# Mutating a nanobody against a Haemophilus parahaemolyticus XRE family transcriptional regulator

Target, the XRE family regulator: MDNLKPNAKEFYNPSPEYISGLIAIIQNKTGFSLAKIDYMLGLSRGTLRNYMRDPQTDERYRPHPYTVQFTLEELIKNLQAEKSE

Starting nanobody, numbered sequentially: QVQLVESGGGSVQAGGSLRLSCAASGQPLSEMITGWFRQAPGKEREGVAALHSQIGITYYADSVKGRFTVSLDNAKNTVYLQMNSLKPEDTALYYCAATTDVTSGVFSLGIYDYWGQGTQVTVSA

Here is the predicted structure of the unmutated complex.
């Protein structure tokens, strides 16, 4: 039970560097634009970009919710599984 | 199937340095998270350092920050733990571990699918 996901208390990482890394992996594997990924997640256009901004210098920055982090992590795992087939 | 083999352990006096190696076969570590863990007698296994190779983020326990460095040699499929300014408190059996999970919870033991057998590090006063 300790490793059951989703589990925000255990696994949430609000770092813009972390979610930017996840998005980069997805874009590298798929060629998708950021807007395409927003759409796939049911997010308003520009939402993922705001999660990646510099929190000290850009007032548009918003920390990502764990639900978005988890969805991106699971998407990457799905992409990995498709390659193994 | 990934197999991990640690090496480079040994005995050293306080203030010294050692470099541990974790050679992997079966899958590229560049596609994985690799963690270094240690277990001293009478203590629980604890995370020391980790590398999330796909993102390029490294993680360190507070007790080793500034002294230990984790790195990857893609050509040799080997992860290193450079240990400088060693202290007697660093004495432990050191384990290499790896996973294909996608997470920043890199010090959770349960995420790791593959473990080495460990290499002993002994630091004398």
């Amino acid at each position: 039970m300790d490793n059951l996901k989703p589990n925000a208390k255990e696994f949430y990482n609000p770092s813009p560097e972390y979610i930017s890394g996840l998005i980069a992996i997805i874009q590298n594997k798929t060629g998708f634009s950021l807007a395409k990924i927003d759409y796939m997640l049911g997010l308003s256009r520009g939402t993922l970009r705001n999660y990646m901004r510099d929190p000290q210098t850009d007032e548009r920055y918003r920390p990502h919710p764990y639900t978005v982090q988890f969805t991106l992590e699971e998407l990457i795992k799905n992409l990995q599984a498709e390659k193994s087939e | 199937q990934v197999q991990l083999v640690e090496s480079g352990g040994g005995s050293v006096q306080a203030g010294g340095s050692l470099r541990l190696s974790c050679a992997a076969s079966g899958q590229p570590l560049s596609e994985m998270i690799t963690g270094w863990f240690r277990q001293a007698p009478g203590k629980e296994r604890e995370g020391v350092a980790a590398l999330h190779s796909q993102i390029g983020i490294t993680y360190y326990a507070d007790s080793v920050k500034g002294r230990f460095t984790v790195s990857l040699d893609n050509a040799k499929n080997t992860v290193y733990l450079q240990m400088n300014s060693l202290k007697p408190e660093d004495t432990a059996l050191y384990y290499c571990a790896a996973t294909t999970d996608v997470t920043s919870g890199v010090f959770s033991l349960g995420i790791y699918d593959y473990w080495g057998q460990g290499t002993q590090v002994t630091v004398s006063a």

All structures and binding outcomes here are computational predictions, and none came from an assay.

## CDR2 and its surroundings

The first mutant was I55L, in the nanobody's CDR2, where isoleucine lay against target Y18, G21, L22 and I25. The mutation was predicted to be neutral and was not kept. Leucine covered the same patch, as might be expected of an equally sized nonpolar residue, although nanobody Q54 and I57 each lost a contact.

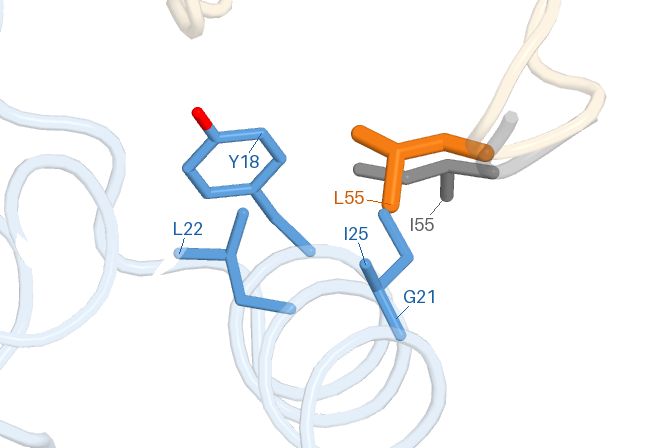
I55L beside target Y18, G21, L22 and I25, with the old side chain gray, the new one orange and target residues blue. Each close-up shows one of several predicted models, with close polar atoms joined by dashes; a bond that most other predictions lack is treated as absent in the text.

I57R replaced a CDR2 isoleucine that rested on target Y18. Computed binding went down sharply. Arginine only grazed target E17, so nonpolar contact with the ring had apparently been traded away without gaining a salt bridge.

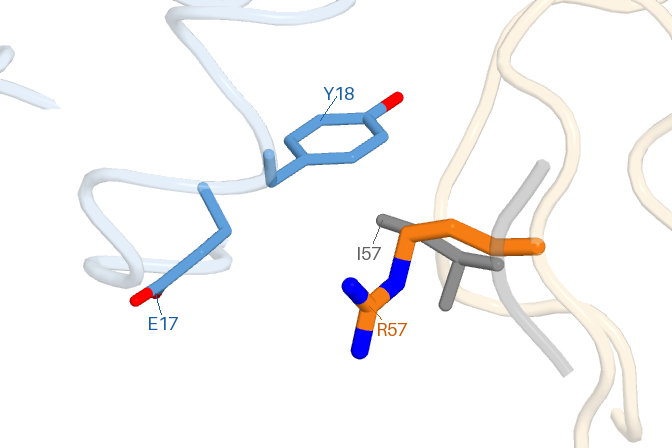
I57R with target E17 and Y18.

H52L changed a CDR2 histidine that just brushed target Y18. This mutant scored far below the starting design. It could not be placed reliably on the target, and the loss of so faint a contact did not explain why.

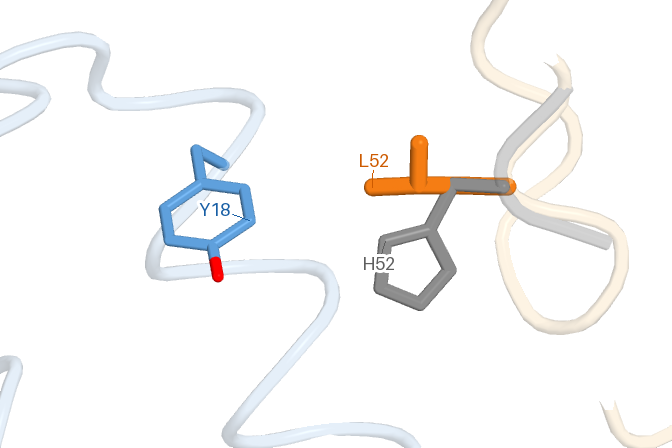
H52L near target Y18, with the mutant overlaid on the earlier pose.

S53H and Q54E in CDR2 came together with D101R in CDR3. S53 had no consistent contact, Q54 touched target I25 and hydrogen-bonded to Q80, and D101 formed salt bridges with target K5 and K77. The combination was predicted to be strongly deleterious, and its binding position was uncertain. Arginine facing two lysines was a plausible cause, but its effect was not isolated.

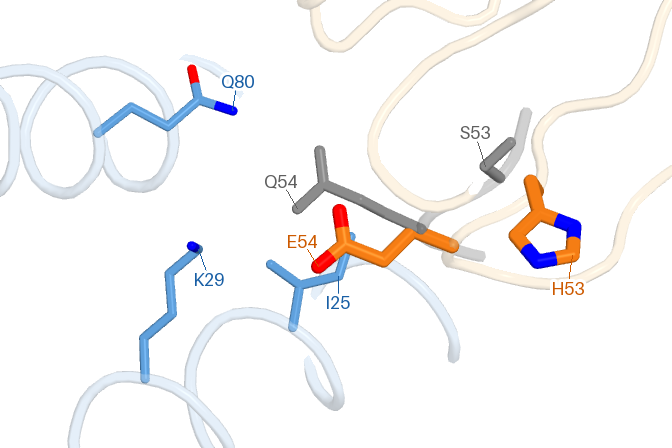
Q54E and S53H with target I25, K29 and Q80.

## CDR3 and the target residues around it

V102Y, again made on the starting design, altered a CDR3 valine nestled against target E73, I76 and K77. The modelled interaction got much weaker, with no dependable pose. Tyrosine was probably too large for a space that suited valine.

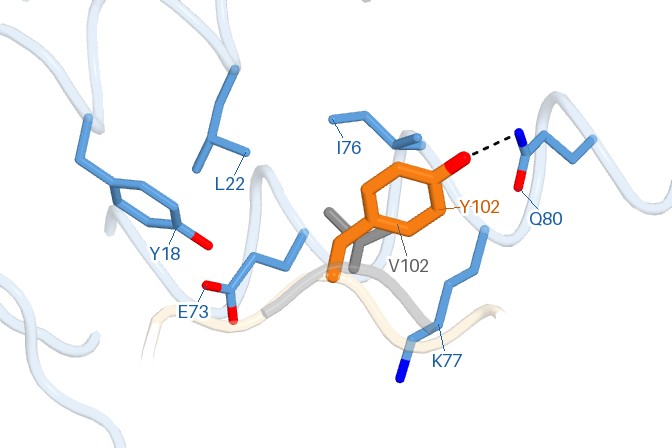
V102Y among target Y18, L22, E73, I76, K77 and Q80.

G105V added a side chain where a CDR3 glycine had scarcely reached target F11. Computed binding went up, and this became the best design so far. Valine sat against F11, likely burying aromatic surface that glycine could not cover.

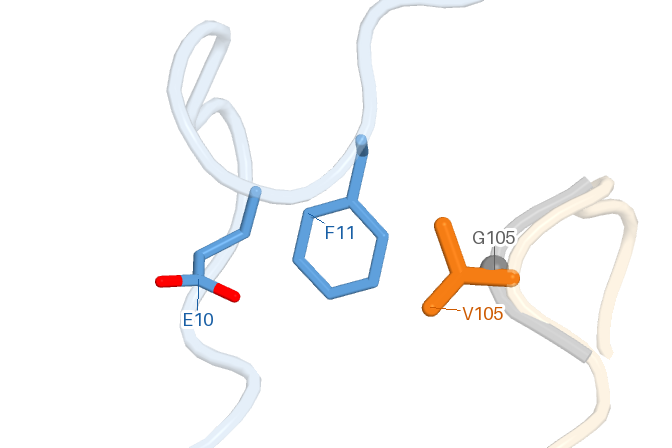
G105V beside target E10 and F11.

Next came T103P, at a CDR3 threonine whose backbone hydrogen-bonded to target Y18. It scored far below the G105V design and gave no trustworthy placement. Proline lacks a backbone NH and restricts the chain's shape, either of which could have disrupted that bond.

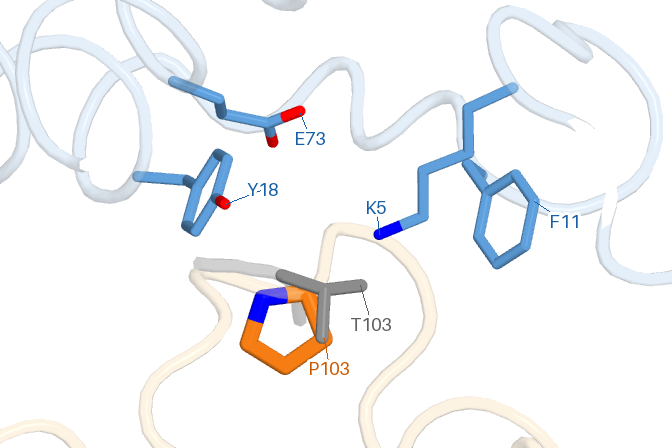
T103P with target K5, F11, Y18 and E73.

One mutant combined I55Y in CDR2 with V102N and I111Q in CDR3. I55 had contacted target Y18, G21 and I25, V102 had met target E73, I76 and K77, and I111 had skimmed target N3. Computed binding dropped steeply, leaving the arrangement of the complex unresolved. Three aliphatic side chains had become more polar at once, perhaps spoiling nonpolar packing, but no single mutation could be blamed.

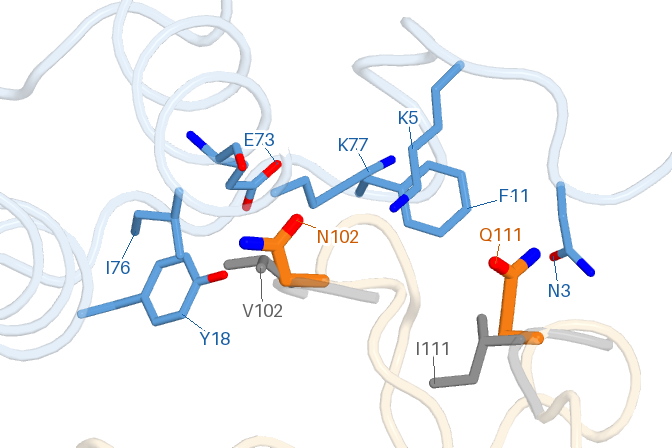
V102N and I111Q, overlaid on the earlier pose, with target N3, K5, F11, Y18, E73, I76 and K77.

G110S changed a CDR3 glycine that made a backbone hydrogen bond to target N3. It scored level with the best design so far and was set aside. Serine also hydrogen-bonded to N3, so one polar contact seemed to have stood in for another.

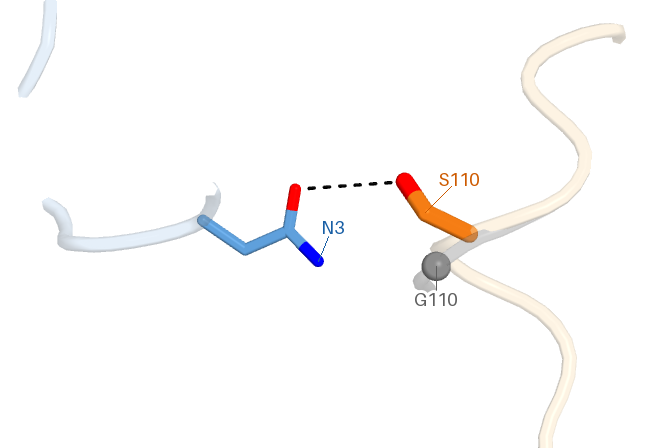
G110S beside target N3.

Q54E, T103S and V105G were made together. Q54 had touched target I25 and bonded to Q80, T103 had its backbone bond to target Y18, and V105 covered target F11. The modelled interaction became far weaker. E54 stayed on I25 but lost Q80, while S103 and G105 made only glancing contacts. Nanobody S104 exchanged its hydrogen bond to target N13 for one to the F11 backbone. Undoing G105V probably contributed, though the other mutations may have too.

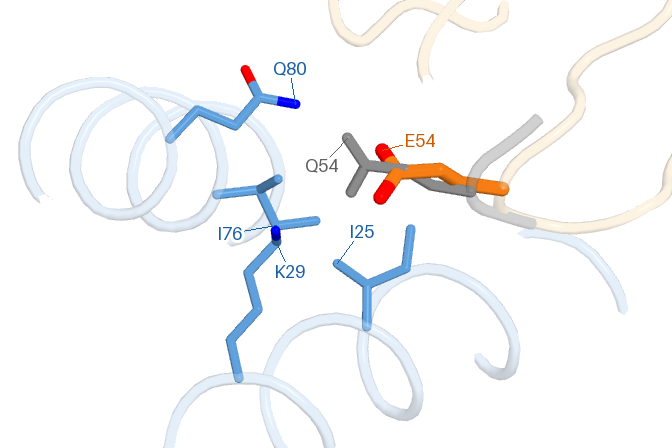
Q54E with target I25, K29, I76 and Q80.

V102L lengthened the valine next to target E73, I76 and K77 by one carbon. The mutation was predicted to be highly deleterious, and no convincing pose emerged. Since leucine was still nonpolar, this result and V102Y together suggested a tight limit on size or shape.

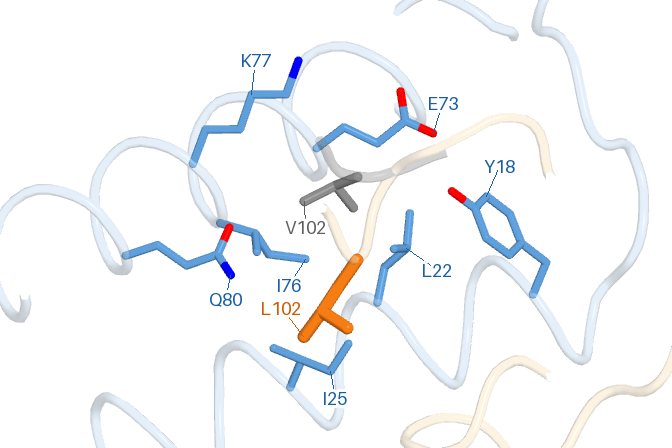
V102L among target Y18, L22, I25, E73, I76, K77 and Q80.

## Contacts across the three CDRs

H52F replaced the CDR2 histidine, which had no persistent target contact in the G105V design. It was predicted to be beneficial and joined G105V in the best design so far. Phenylalanine reached target Y18 and I25. Given the result with leucine, hydrophobicity alone seemed insufficient, and a flat ring probably mattered.

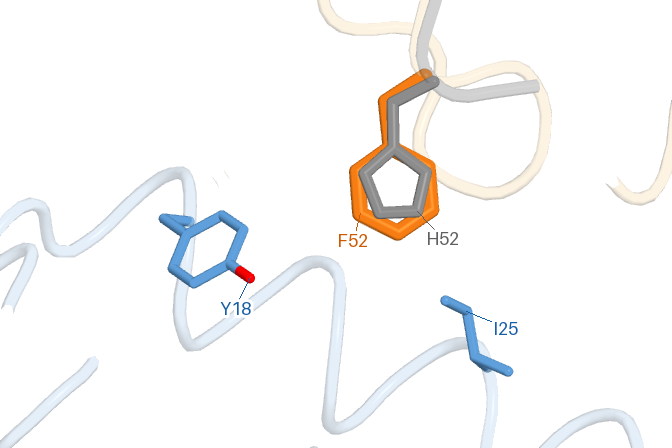
H52F with target Y18 and I25.

E31R in CDR1 was combined with D101R and V105P. E31 had formed a salt bridge with target K83, D101 had paired with target K5 and K77, and V105 lay on target F11. This mutant scored far below the best design so far. The nanobody adopted a different pose, with R31 paired to target E10 and neither R101 nor P105 holding a contact. Reversing two charges that faced lysines may have disfavored the original pose, although the proline's share was unknown.

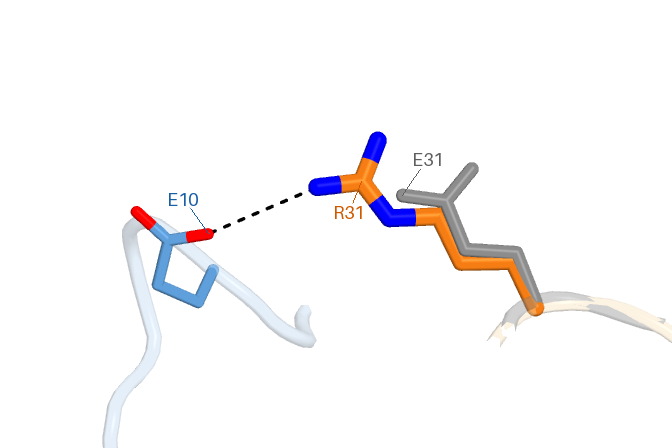
E31R with target E10, showing the old binder overlaid on the new pose.

Another mutant carried I55M, S108L and G110S. I55 had lain against target Y18, G21 and I25, while the two CDR3 residues had no stable contacts in this background. The modelled interaction got stronger, and all three mutations were carried forward. M55 also reached target L22, L108 settled on target E10 and F11, and S110 bonded to target N3 through backbone and side chain. Nanobody F52, I57 and S104 lost packing on target Y18, E17 and N13, respectively. Added nonpolar coverage was a likely reason for the gain, especially as G110S alone had earlier been neutral, but credit could not be assigned to any one mutation.

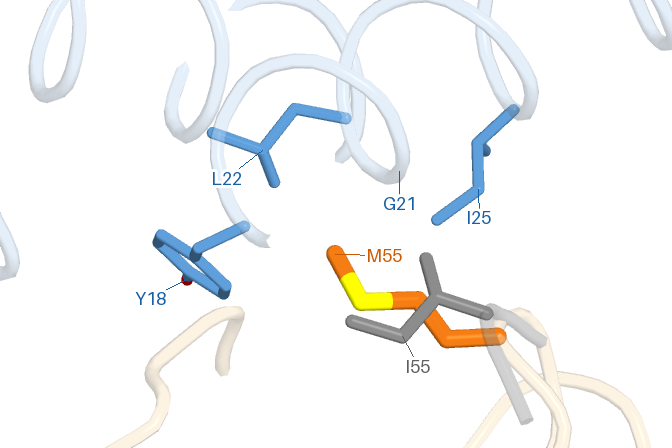
I55M against target Y18, G21, L22 and I25.

E31Q removed the charge from the CDR1 glutamate, which had a salt bridge to target K83 and a backbone hydrogen bond to Q80. Computed binding barely moved, and glutamate was retained. Q31 kept only the backbone bond, suggesting that the salt bridge contributed little.

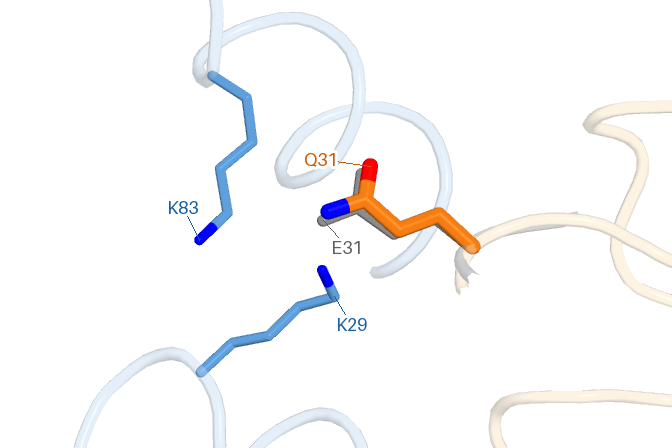
E31Q with target K29 and K83.

Q54L changed the CDR2 glutamine, which by then contacted only target I25. The mutation was predicted to be neutral and was not adopted. Leucine also leaned on I25, while nanobody E31 gained a salt bridge to target K29 and a hydrogen bond to Q80. Either side chain apparently gave adequate cover for I25.

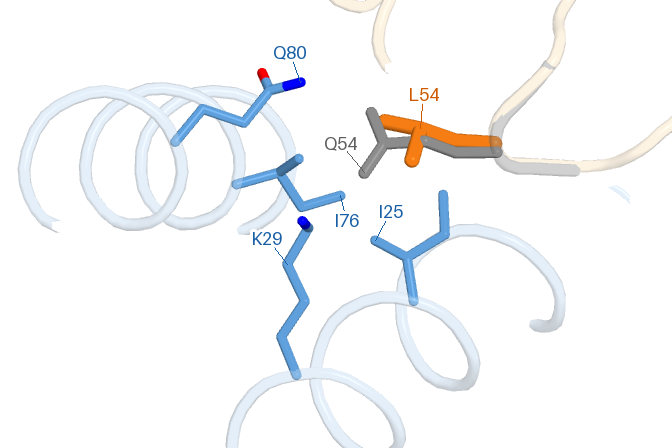
Q54L with target I25, K29, I76 and Q80.

S110T added a methyl group to the CDR3 serine bonded to target N3. It scored about the same as the best design so far, so serine stayed. Threonine preserved both hydrogen bonds, presumably because it too carries a hydroxyl, while nanobody E31 lost its salt bridge to target K83.

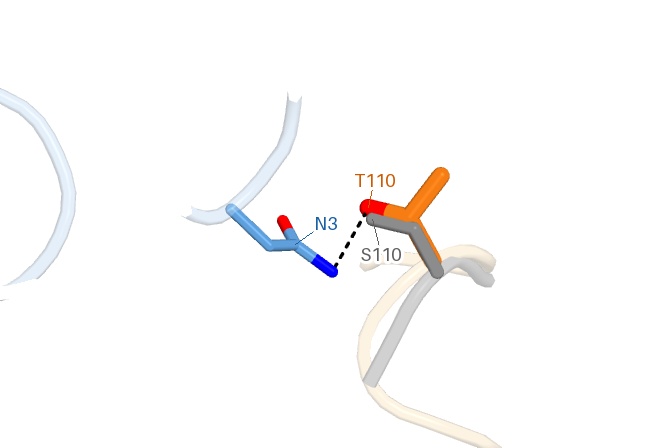
S110T beside target N3.

## The whole interface

The best design overall carried H52F, I55M, G105V, S108L and G110S. It scored far above the starting nanobody, and its interface was predicted with confidence.

Final nanobody: QVQLVESGGGSVQAGGSLRLSCAASGQPLSEMITGWFRQAPGKEREGVAALFSQMGITYYADSVKGRFTVSLDNAKNTVYLQMNSLKPEDTALYYCAATTDVTSVVFLLSIYDYWGQGTQVTVSA

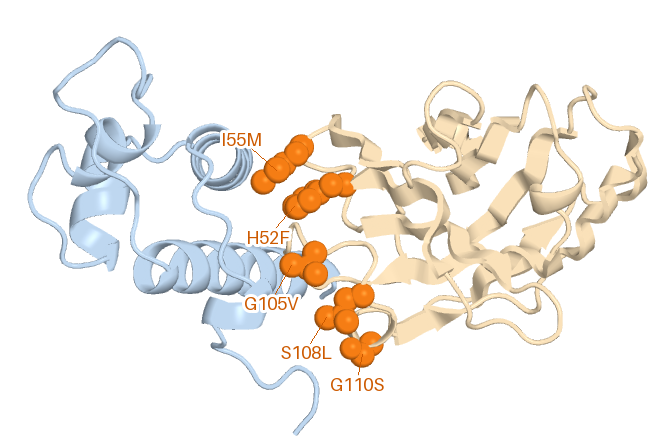
The final complex, with the target pale blue, the nanobody pale orange and side chains that differ from the start as orange spheres.

The predictions favored nonpolar cover for two target patches. Over Y18, G21, L22 and I25, the nanobody did best with aromatic F52, an aliphatic residue such as methionine at 55, and I57 retained, while 54 accepted glutamine or leucine. At target F11, valine at nanobody position 105 helped on its own, and L108 added contact as part of a favorable combination. Against target E73, I76 and K77, compact V102 was preferred to every replacement tried.

Among polar contacts, the final model retained nanobody D101 between target K5 and K77, and the hydrogen bond from nanobody S104 to target N13, though neither position was tested alone. Position 110, facing target N3, accepted glycine, serine or threonine, and position 31 tolerated losing its charge.

The predictions argued against larger side chains at nanobody position 102, proline at 103, leucine at 52 and arginine at 57. Arginines facing the target's lysines also looked unfavorable, although that evidence came only from combined mutations.